A tryptophan sits in a loop at the edge of this site, near a set of strands bearing aromatic and small polar side chains, with arginines and acidic residues scattered around them. The target is a GNAT superfamily N-acetyltransferase from Actinomycetes. All structures and binding effects described here were computed, and none was measured.

Target sequence: MFTIRPSTTADRPGVRDLILARSDWLEQRGMETWRDAAESVADLAGEDGGGMWVVQAGQQIIGTTTLQDQAPPEWTADEAAQPALYLFTTATHPDWREHRIGTQIAWWALDHAAQRDLDWVRRGCYFDGLAALYRQQGYTLVRTTQRNTRTLHMFQHPAQLRSDVVLTAATEAPDLPAR

Starting binder: MSDEEEYEEFIKLSNILDYMFDNGVDIAYIFDVLKIIKEYLKSKGAINIYYWLLLFVLMQLQDPDEDDD

Modelled complex:
């Protein structure tokens, strides 16, 4: 069973371990890694307003993502006036890749946004491979924007209730010590 | 600060960060700079610009294969 919930400061070691494990996997494939950023990314766990959420398998952190309610500046004023969830930068644990945690997060975000009565889930990426993945996940390209040497691919999908997502919301205040 | 002024400030700061990325500056150092920028923007009542910059930095760290085909 996989759960998804907002991060807390107690999650920082698990997030660091996730980023390091992902970095090991990427390095074995000759790709650029987040290794030098692992501590800095872990420090975002539990930061108020930072928007980091975690996916757990048991006690292990196996995924992270960032959710924001405020439109990045590349979205027009008319677009930003539409209520939307902004989903950014997903990291997943390589030992769990058979479960497609990145795609589960992308689909969970649709359900989460729909339950919040939002209109859209929006995301952006710089890599063509991610753009292809986002299309496979059902997201639609809105436009591309050139920034310096990089091309930002901007995507959105209508918020959509989903019963087929395997990520479940963690219960908040379980059995408190009042027992 | 007006929306236009906030956008202009974001562009200036993001261009500095973009230059650092393009010239291979250590990512940990970029995060340290971002922490300093956060405190500056917070003191000016402009914390929303920090969250735009944070997303900008996090997007540079995107995993090219989130699902590991």
């Amino acid at each position: 069973m996989f759960t998804i919930r907002p991060s807390t400061t107690a999650d920082r070691p698990g997030v660091r371990d996730l980023i390091l494990a992902r970095s090991d996997w990427l390095e074995q494939r000759g790709m650029e890694t987040w290794r030098d950023a692992a501590e800095s990314v872990a420090d975002l766990a539990g930061e108020d307003g930072g928007g980091m959420w975690v996916v757990q398998a048991g006690q292990q952190i196996i995924g992270t993502t960032t959710l924001q309610d405020q439109a990045p500046p590349e979205w027009t004023a008319d677009e930003a006036a539409q209520p939307a969830l902004y989903l950014f930068t997903t990291a997943t644990h390589p030992d769990w890749r058979e479960h497609r945690i990145g795609t589960q997060i992308a689909w969970w975000a649709l359900d989460h946004a729909a339950q919040r009565d939002l209109d859209w889930v929006r995301r952006g990426c710089y890599f063509d491979g991610l753009a292809a993945l986002y299309r496979q996940q059902g997201y639609t390209l809105v436009r591309t924007t050139q920034r310096n040497t990089r091309t930002l691919h901007m995507f959105q999908h209508p918020a959509q209730l989903r019963s087929d997502v395997v990520l479940t919301a963690a219960t908040e205040a379980p059995d408190l010590p009042a027992r | 600060m007006s929306d236009e002024e906030e956008y202009e400030e974001f562009i200036k700061l993001s261009n500095i960060l973009d230059y650092m990325f393009d010239n291979g500056v250590d990512i940990a150092y970029i995060f340290d700079v971002l922490k300093i920028i956060k405190e500056y923007l917070k003191s000016k009542g402009a914390i929303n610009i920090y969250y735009w910059l944070l997303l900008f930095v996090l997007m540079q760290l995107q995993d090219p294969d989130e699902d590991d085909d």

The binder began as three helices and an acidic tail. Its third helix lay against the target's strands and reached the target's Trp34, while the tail ran toward the target's Arg22 and Arg97. Each trial was built on the reference, the best design up to that point.

The first trial, Pro64→Gly, made the modelled interaction much stronger. The proline, early in the binder's tail, had rested against the target's Met31 and Phe127, whereas glycine only grazed Leu130. The pose shifted, and the binder's Asp18 and Asp22 found the target's Arg147 and Thr149. Since local contact was lost, the benefit may have come from a freer backbone letting the binder settle differently. This design became the reference.

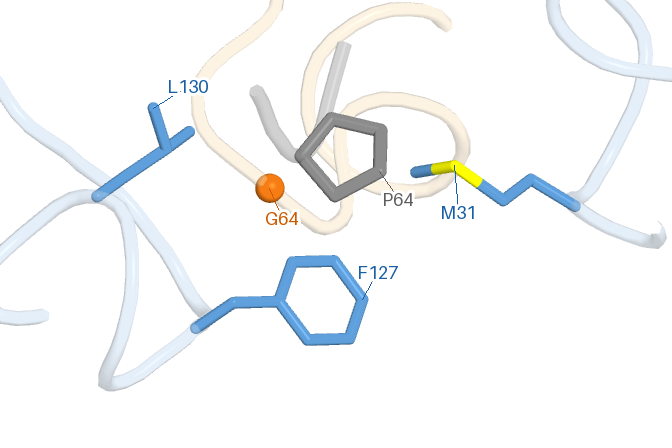
Pro64→Gly beside the target's Met31, Phe127 and Leu130, with the old side chain gray, the new one orange and target residues blue. Throughout, dashed lines are the polar contacts of just the one model drawn; the description keeps to bonds found in a majority of the models.

Glu66→Gln was predicted to be tolerated, with no real gain. This tail position exchanged its contacts with the target's Arg22 for hydrogen bonds to Thr90 and Thr92, so its negative charge seemed dispensable. The reference stood.

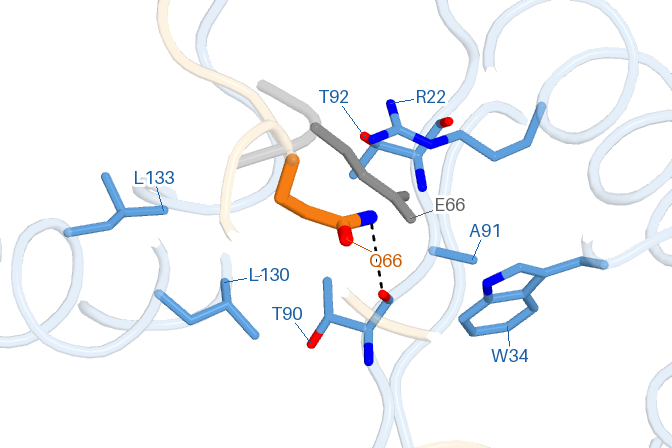
Glu66→Gln with the target's Arg22, Thr90 and Thr92.

Ser14→Tyr, in the first helix, left predicted affinity about level. Serine had hydrogen-bonded to the target's Arg147; tyrosine lay against Pro73, Glu74 and Arg147 and bonded to Glu74. The binder's Tyr7 meanwhile lost the target's Pro73, perhaps offsetting the added surface, and the change was not kept.

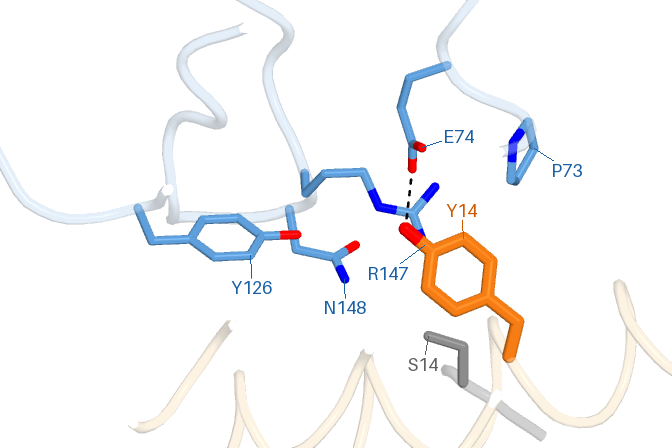
Ser14→Tyr near the target's Pro73, Glu74 and Arg147.

With Leu54→Ile, the modelled interaction got weaker. Both side chains touched the target's Ser40, so the local contacts did not explain the loss. Isoleucine branches next to the backbone and may have fitted the third helix less comfortably. Leucine stayed.

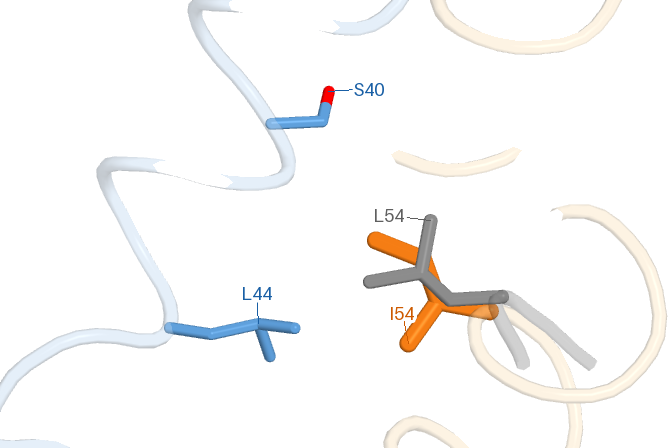
Leu54→Ile beside the target's Ser40 and Leu44.

Gly64→Thr + Glu66→Lys + Asp68→Pro was predicted to be damaging and was dropped. Threonine found no lasting partner, lysine lost the hold on the target's Arg22, and proline traded a salt bridge with Arg100 for contact with Leu133. A stiffer, less acidic tail may have suited these arginines poorly, though no single change could be blamed.

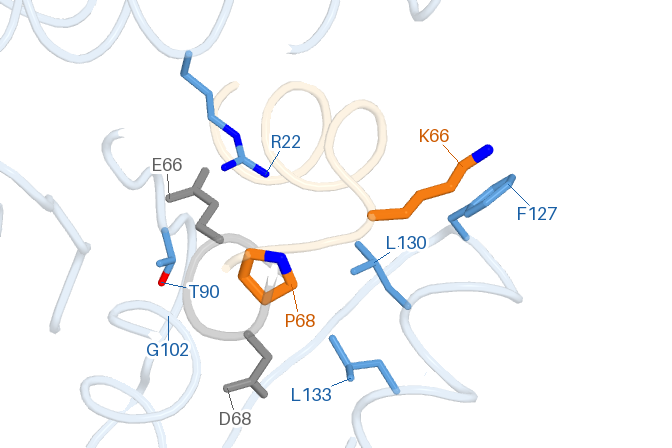
Glu66→Lys and Asp68→Pro near the target's Arg22 and Leu133, with the old binder laid onto the new pose.

Leu61→Val made little difference to predicted affinity and was not adopted. At the end of the third helix, leucine had leaned on the target's Glu32 and Trp34. Valine kept both and added Thr33, suggesting that a smaller hydrophobic group could serve here.

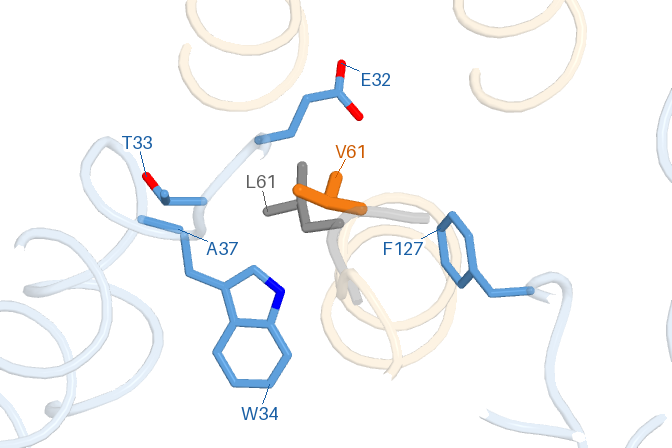
Leu61→Val against the target's Glu32, Thr33 and Trp34.

For Ala28→Tyr, the modelled interaction was essentially unchanged. The ring, on the second helix, touched only the target's Asp36, as alanine had. The extra bulk found no new partner, and alanine was retained.

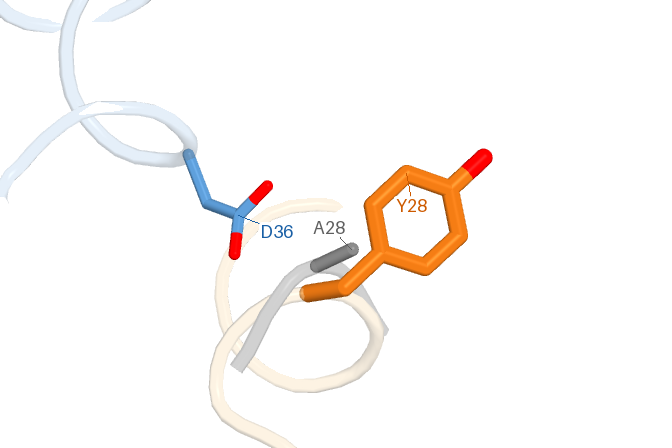
Ala28→Tyr next to the target's Asp36.

Asp32→Glu + Asp63→Asn + Glu66→Gln raised predicted affinity. Position 32, in the second helix, had no persistent target contact either way, and Asn63 lay against the target's Phe127 as aspartate had. Gln66 kept a backbone hydrogen bond to the target's Arg22, added one to Arg97 and rested on Trp25. Neutral amides may be easier than carboxylates to bury beside aromatic rings, but Glu66→Gln alone had brought no gain, so the credit belonged to the combination. All three changes went into the new reference.

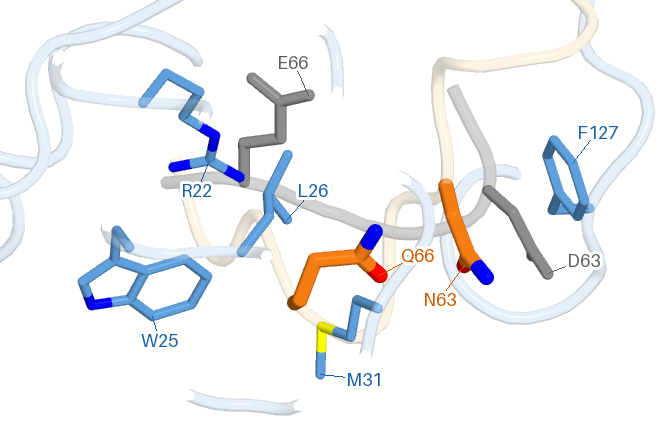
Glu66→Gln and Asp63→Asn near the target's Arg22, Trp25 and Phe127, with the old binder laid onto the new pose.

Phe31→Thr + Asp65→Ser + Asp68→Gln was predicted to be tolerated, without displacing the reference. Phenylalanine had covered the target's Asp36, Ala37 and Ser40, while threonine reached only Ala37, and Gln68 gave up a salt bridge to Arg97. Ser65, unlike the unengaged aspartate, touched the target's Trp34 and hydrogen-bonded with Arg22, Thr90 and Thr92. Gains and losses may have cancelled.

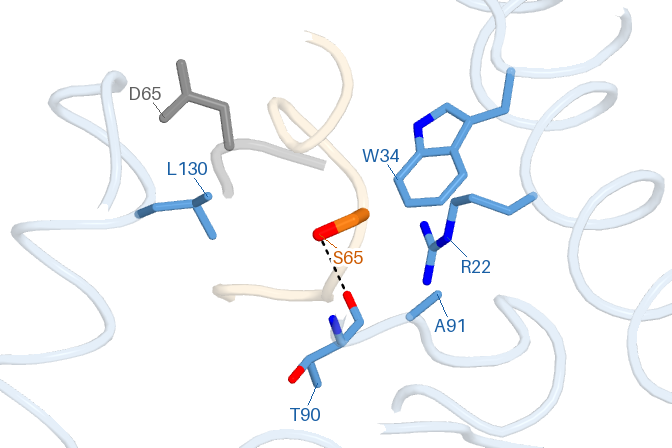
Asp65→Ser among the target's Arg22, Trp34 and Thr90, with the old binder laid onto the new pose.

Predicted affinity also held steady with Gln60→Asn + Gln66→Asn + Asp67→Ala, which was set aside. The shorter amide at 60 still touched the target's Tyr126 and bonded to Arg150. Asn66 kept the backbone bond to the target's Arg22 but lost Trp25 and Arg97, and position 67 made only glancing contact before and after.

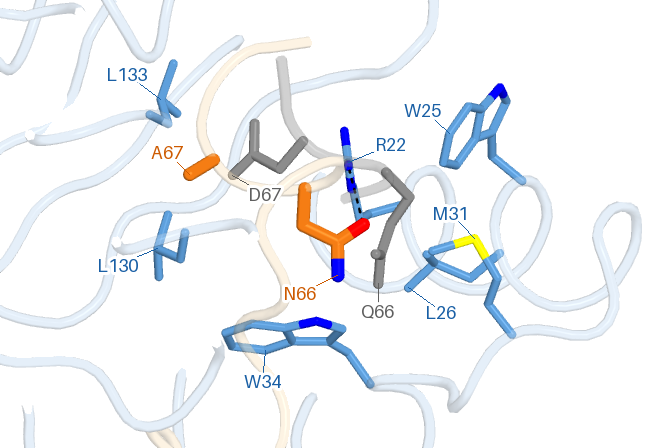
Gln66→Asn and Asp67→Ala near the target's Arg22 and Trp25, with the old binder laid onto the new pose.

Leu61→Lys weakened the modelled interaction. Lysine stayed against the target's Glu32 but formed no salt bridge, and it lost both the packing and the backbone hydrogen bond with Trp34. A charged group was probably a poor substitute for hydrocarbon against the indole ring, and the reference kept leucine.

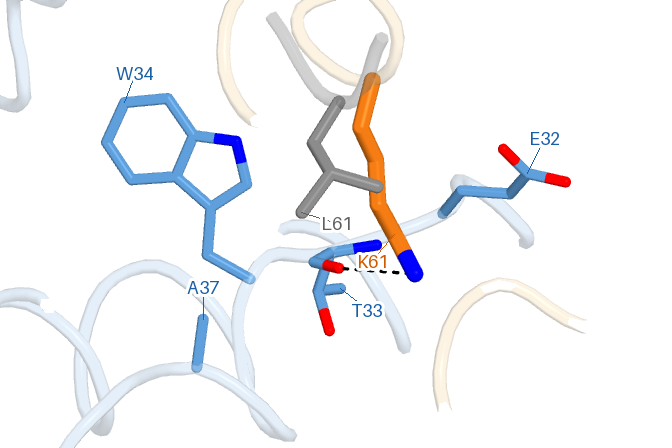
Leu61→Lys beside the target's Glu32 and Trp34.

Asp18→Gly + Ala28→Ile + Leu61→Met gave lower predicted affinity and was discarded. Glycine lost the hydrogen bond to the target's Asn148, isoleucine scarcely met Asp36, and methionine touched Trp34 without the backbone bond or the Glu32 contact. Glycine could also have loosened the first helix, but the three effects could not be separated.

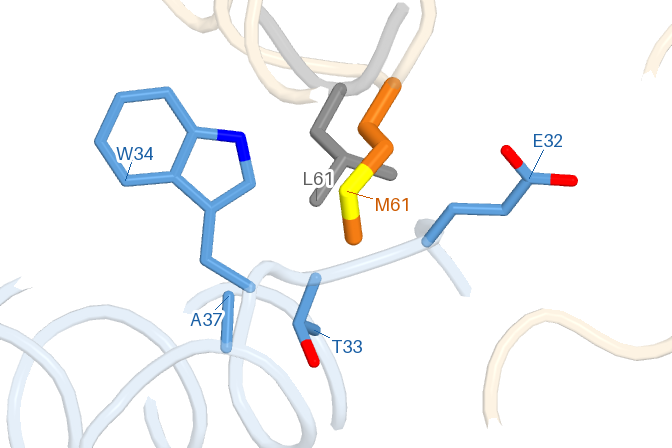
Leu61→Met near the target's Glu32 and Trp34.

Asp22→Asn + Lys35→Glu + Leu54→Met was predicted to be severely damaging. Asn22 kept a hydrogen bond to the target's Thr149 but lost the salt bridge with Arg150. Lys35 had paired with the target's Glu39, whereas glutamate put like charge near Asp43, and Met54 lost Leu44. Spoiling two charge pairs was a plausible cause, though methionine may have contributed. None was carried forward.

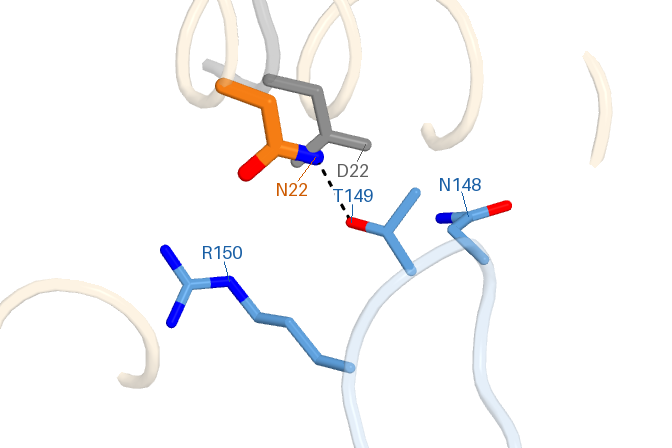
Asp22→Asn by the target's Asn148, Thr149 and Arg150.

The modelled interaction became far weaker with Ile11→Gly + Tyr51→Trp + Met59→Leu. Glycine gave up the target's Pro73. Tryptophan stayed over the target's Glu47, Gly49 and Gly50 but lost Leu44 and the hydrogen bond that tyrosine had made to Glu47. Leu59 kept methionine's partners, the target's Gly124 and Tyr126, so the visible losses lay at 11 and 51, although neither was tested alone. The reference was unchanged.

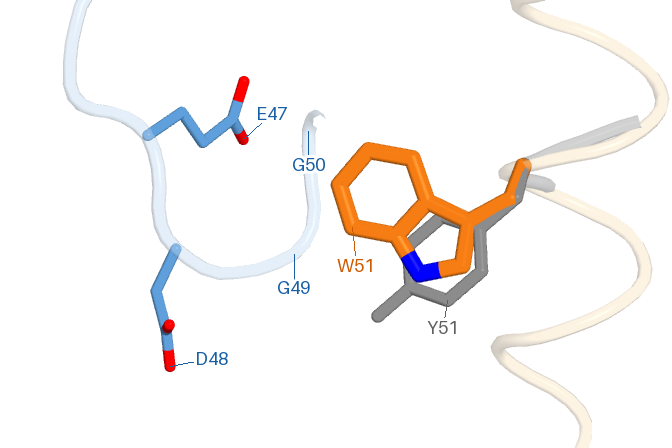
Tyr51→Trp over the target's Glu47, Gly49 and Gly50, with the old binder laid onto the new pose.

Leu61→Ile was predicted to be tolerated and was not taken up. Like valine, isoleucine touched the target's Glu32, Thr33 and Trp34. It lacked leucine's backbone bond to that tryptophan, while the binder's Leu58 and Asn63 gained hydrogen bonds there. The position appeared to accept a range of branched hydrophobic side chains.

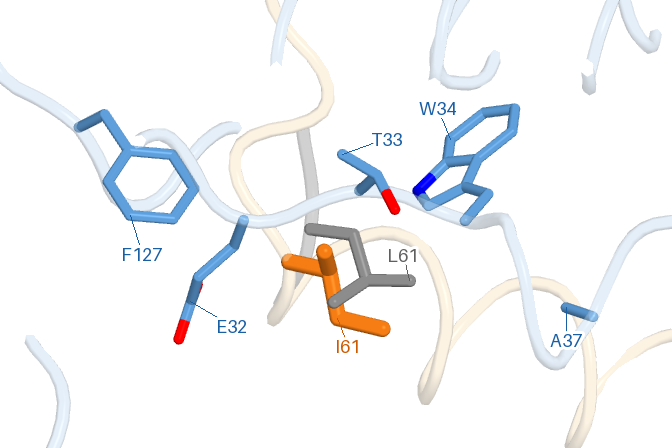
Leu61→Ile against the target's Glu32, Thr33 and Trp34.

Asp68→Glu had no appreciable effect on predicted affinity, and aspartate remained. The salt bridge to the target's Arg97 and backbone bond to Arg100 gave way to a backbone bond with Arg97, suggesting that this particular ion pair mattered little.

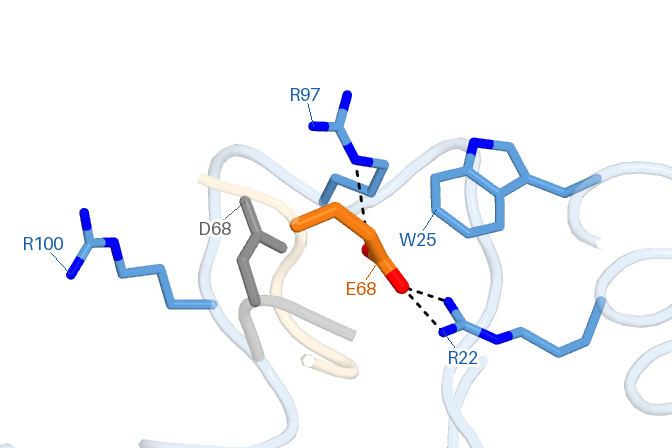
Asp68→Glu near the target's Arg97 and Arg100.

The best design overall came from the eighth trial and carried Asp32→Glu + Asp63→Asn + Pro64→Gly + Glu66→Gln. Its predicted affinity was far higher than that of the starting binder, and its interface was modelled with confidence.

Final binder: MSDEEEYEEFIKLSNILDYMFDNGVDIAYIFEVLKIIKEYLKSKGAINIYYWLLLFVLMQLQNGDQDDD

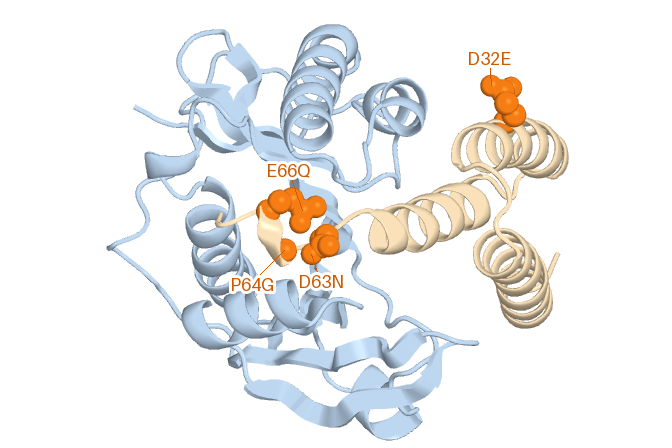
The whole final complex, with the target pale blue, the binder pale orange and side chains that differ from the start as orange spheres.

Taken together, the predictions favored a largely hydrophobic third helix on the binder. Trp52, Leu55, Phe56 and Leu58, none of them varied, covered the target's Gln68, Pro72, Phe88 and Thr89. Leucine was preferred to isoleucine at binder position 54, and position 61 suited leucine, valine or isoleucine against the target's Trp34. The tail did best with glycine at 64 and with amides at 63 and 66, the latter pair introduced alongside Glu32.

On evidence from combined changes only, the predictions also favored keeping the binder's Asp22 opposite the target's Arg150, Lys35 opposite Glu39, Tyr51 at Glu47, Ile11 on Pro73 and Asp18 at Asn148. Extra bulk at binder positions 14 and 28 brought no predicted gain. The features to avoid were proline at 64, lysine at 61 and, less certainly, glycine in the first helix or an acidic side chain facing the target's Glu39 and Asp43.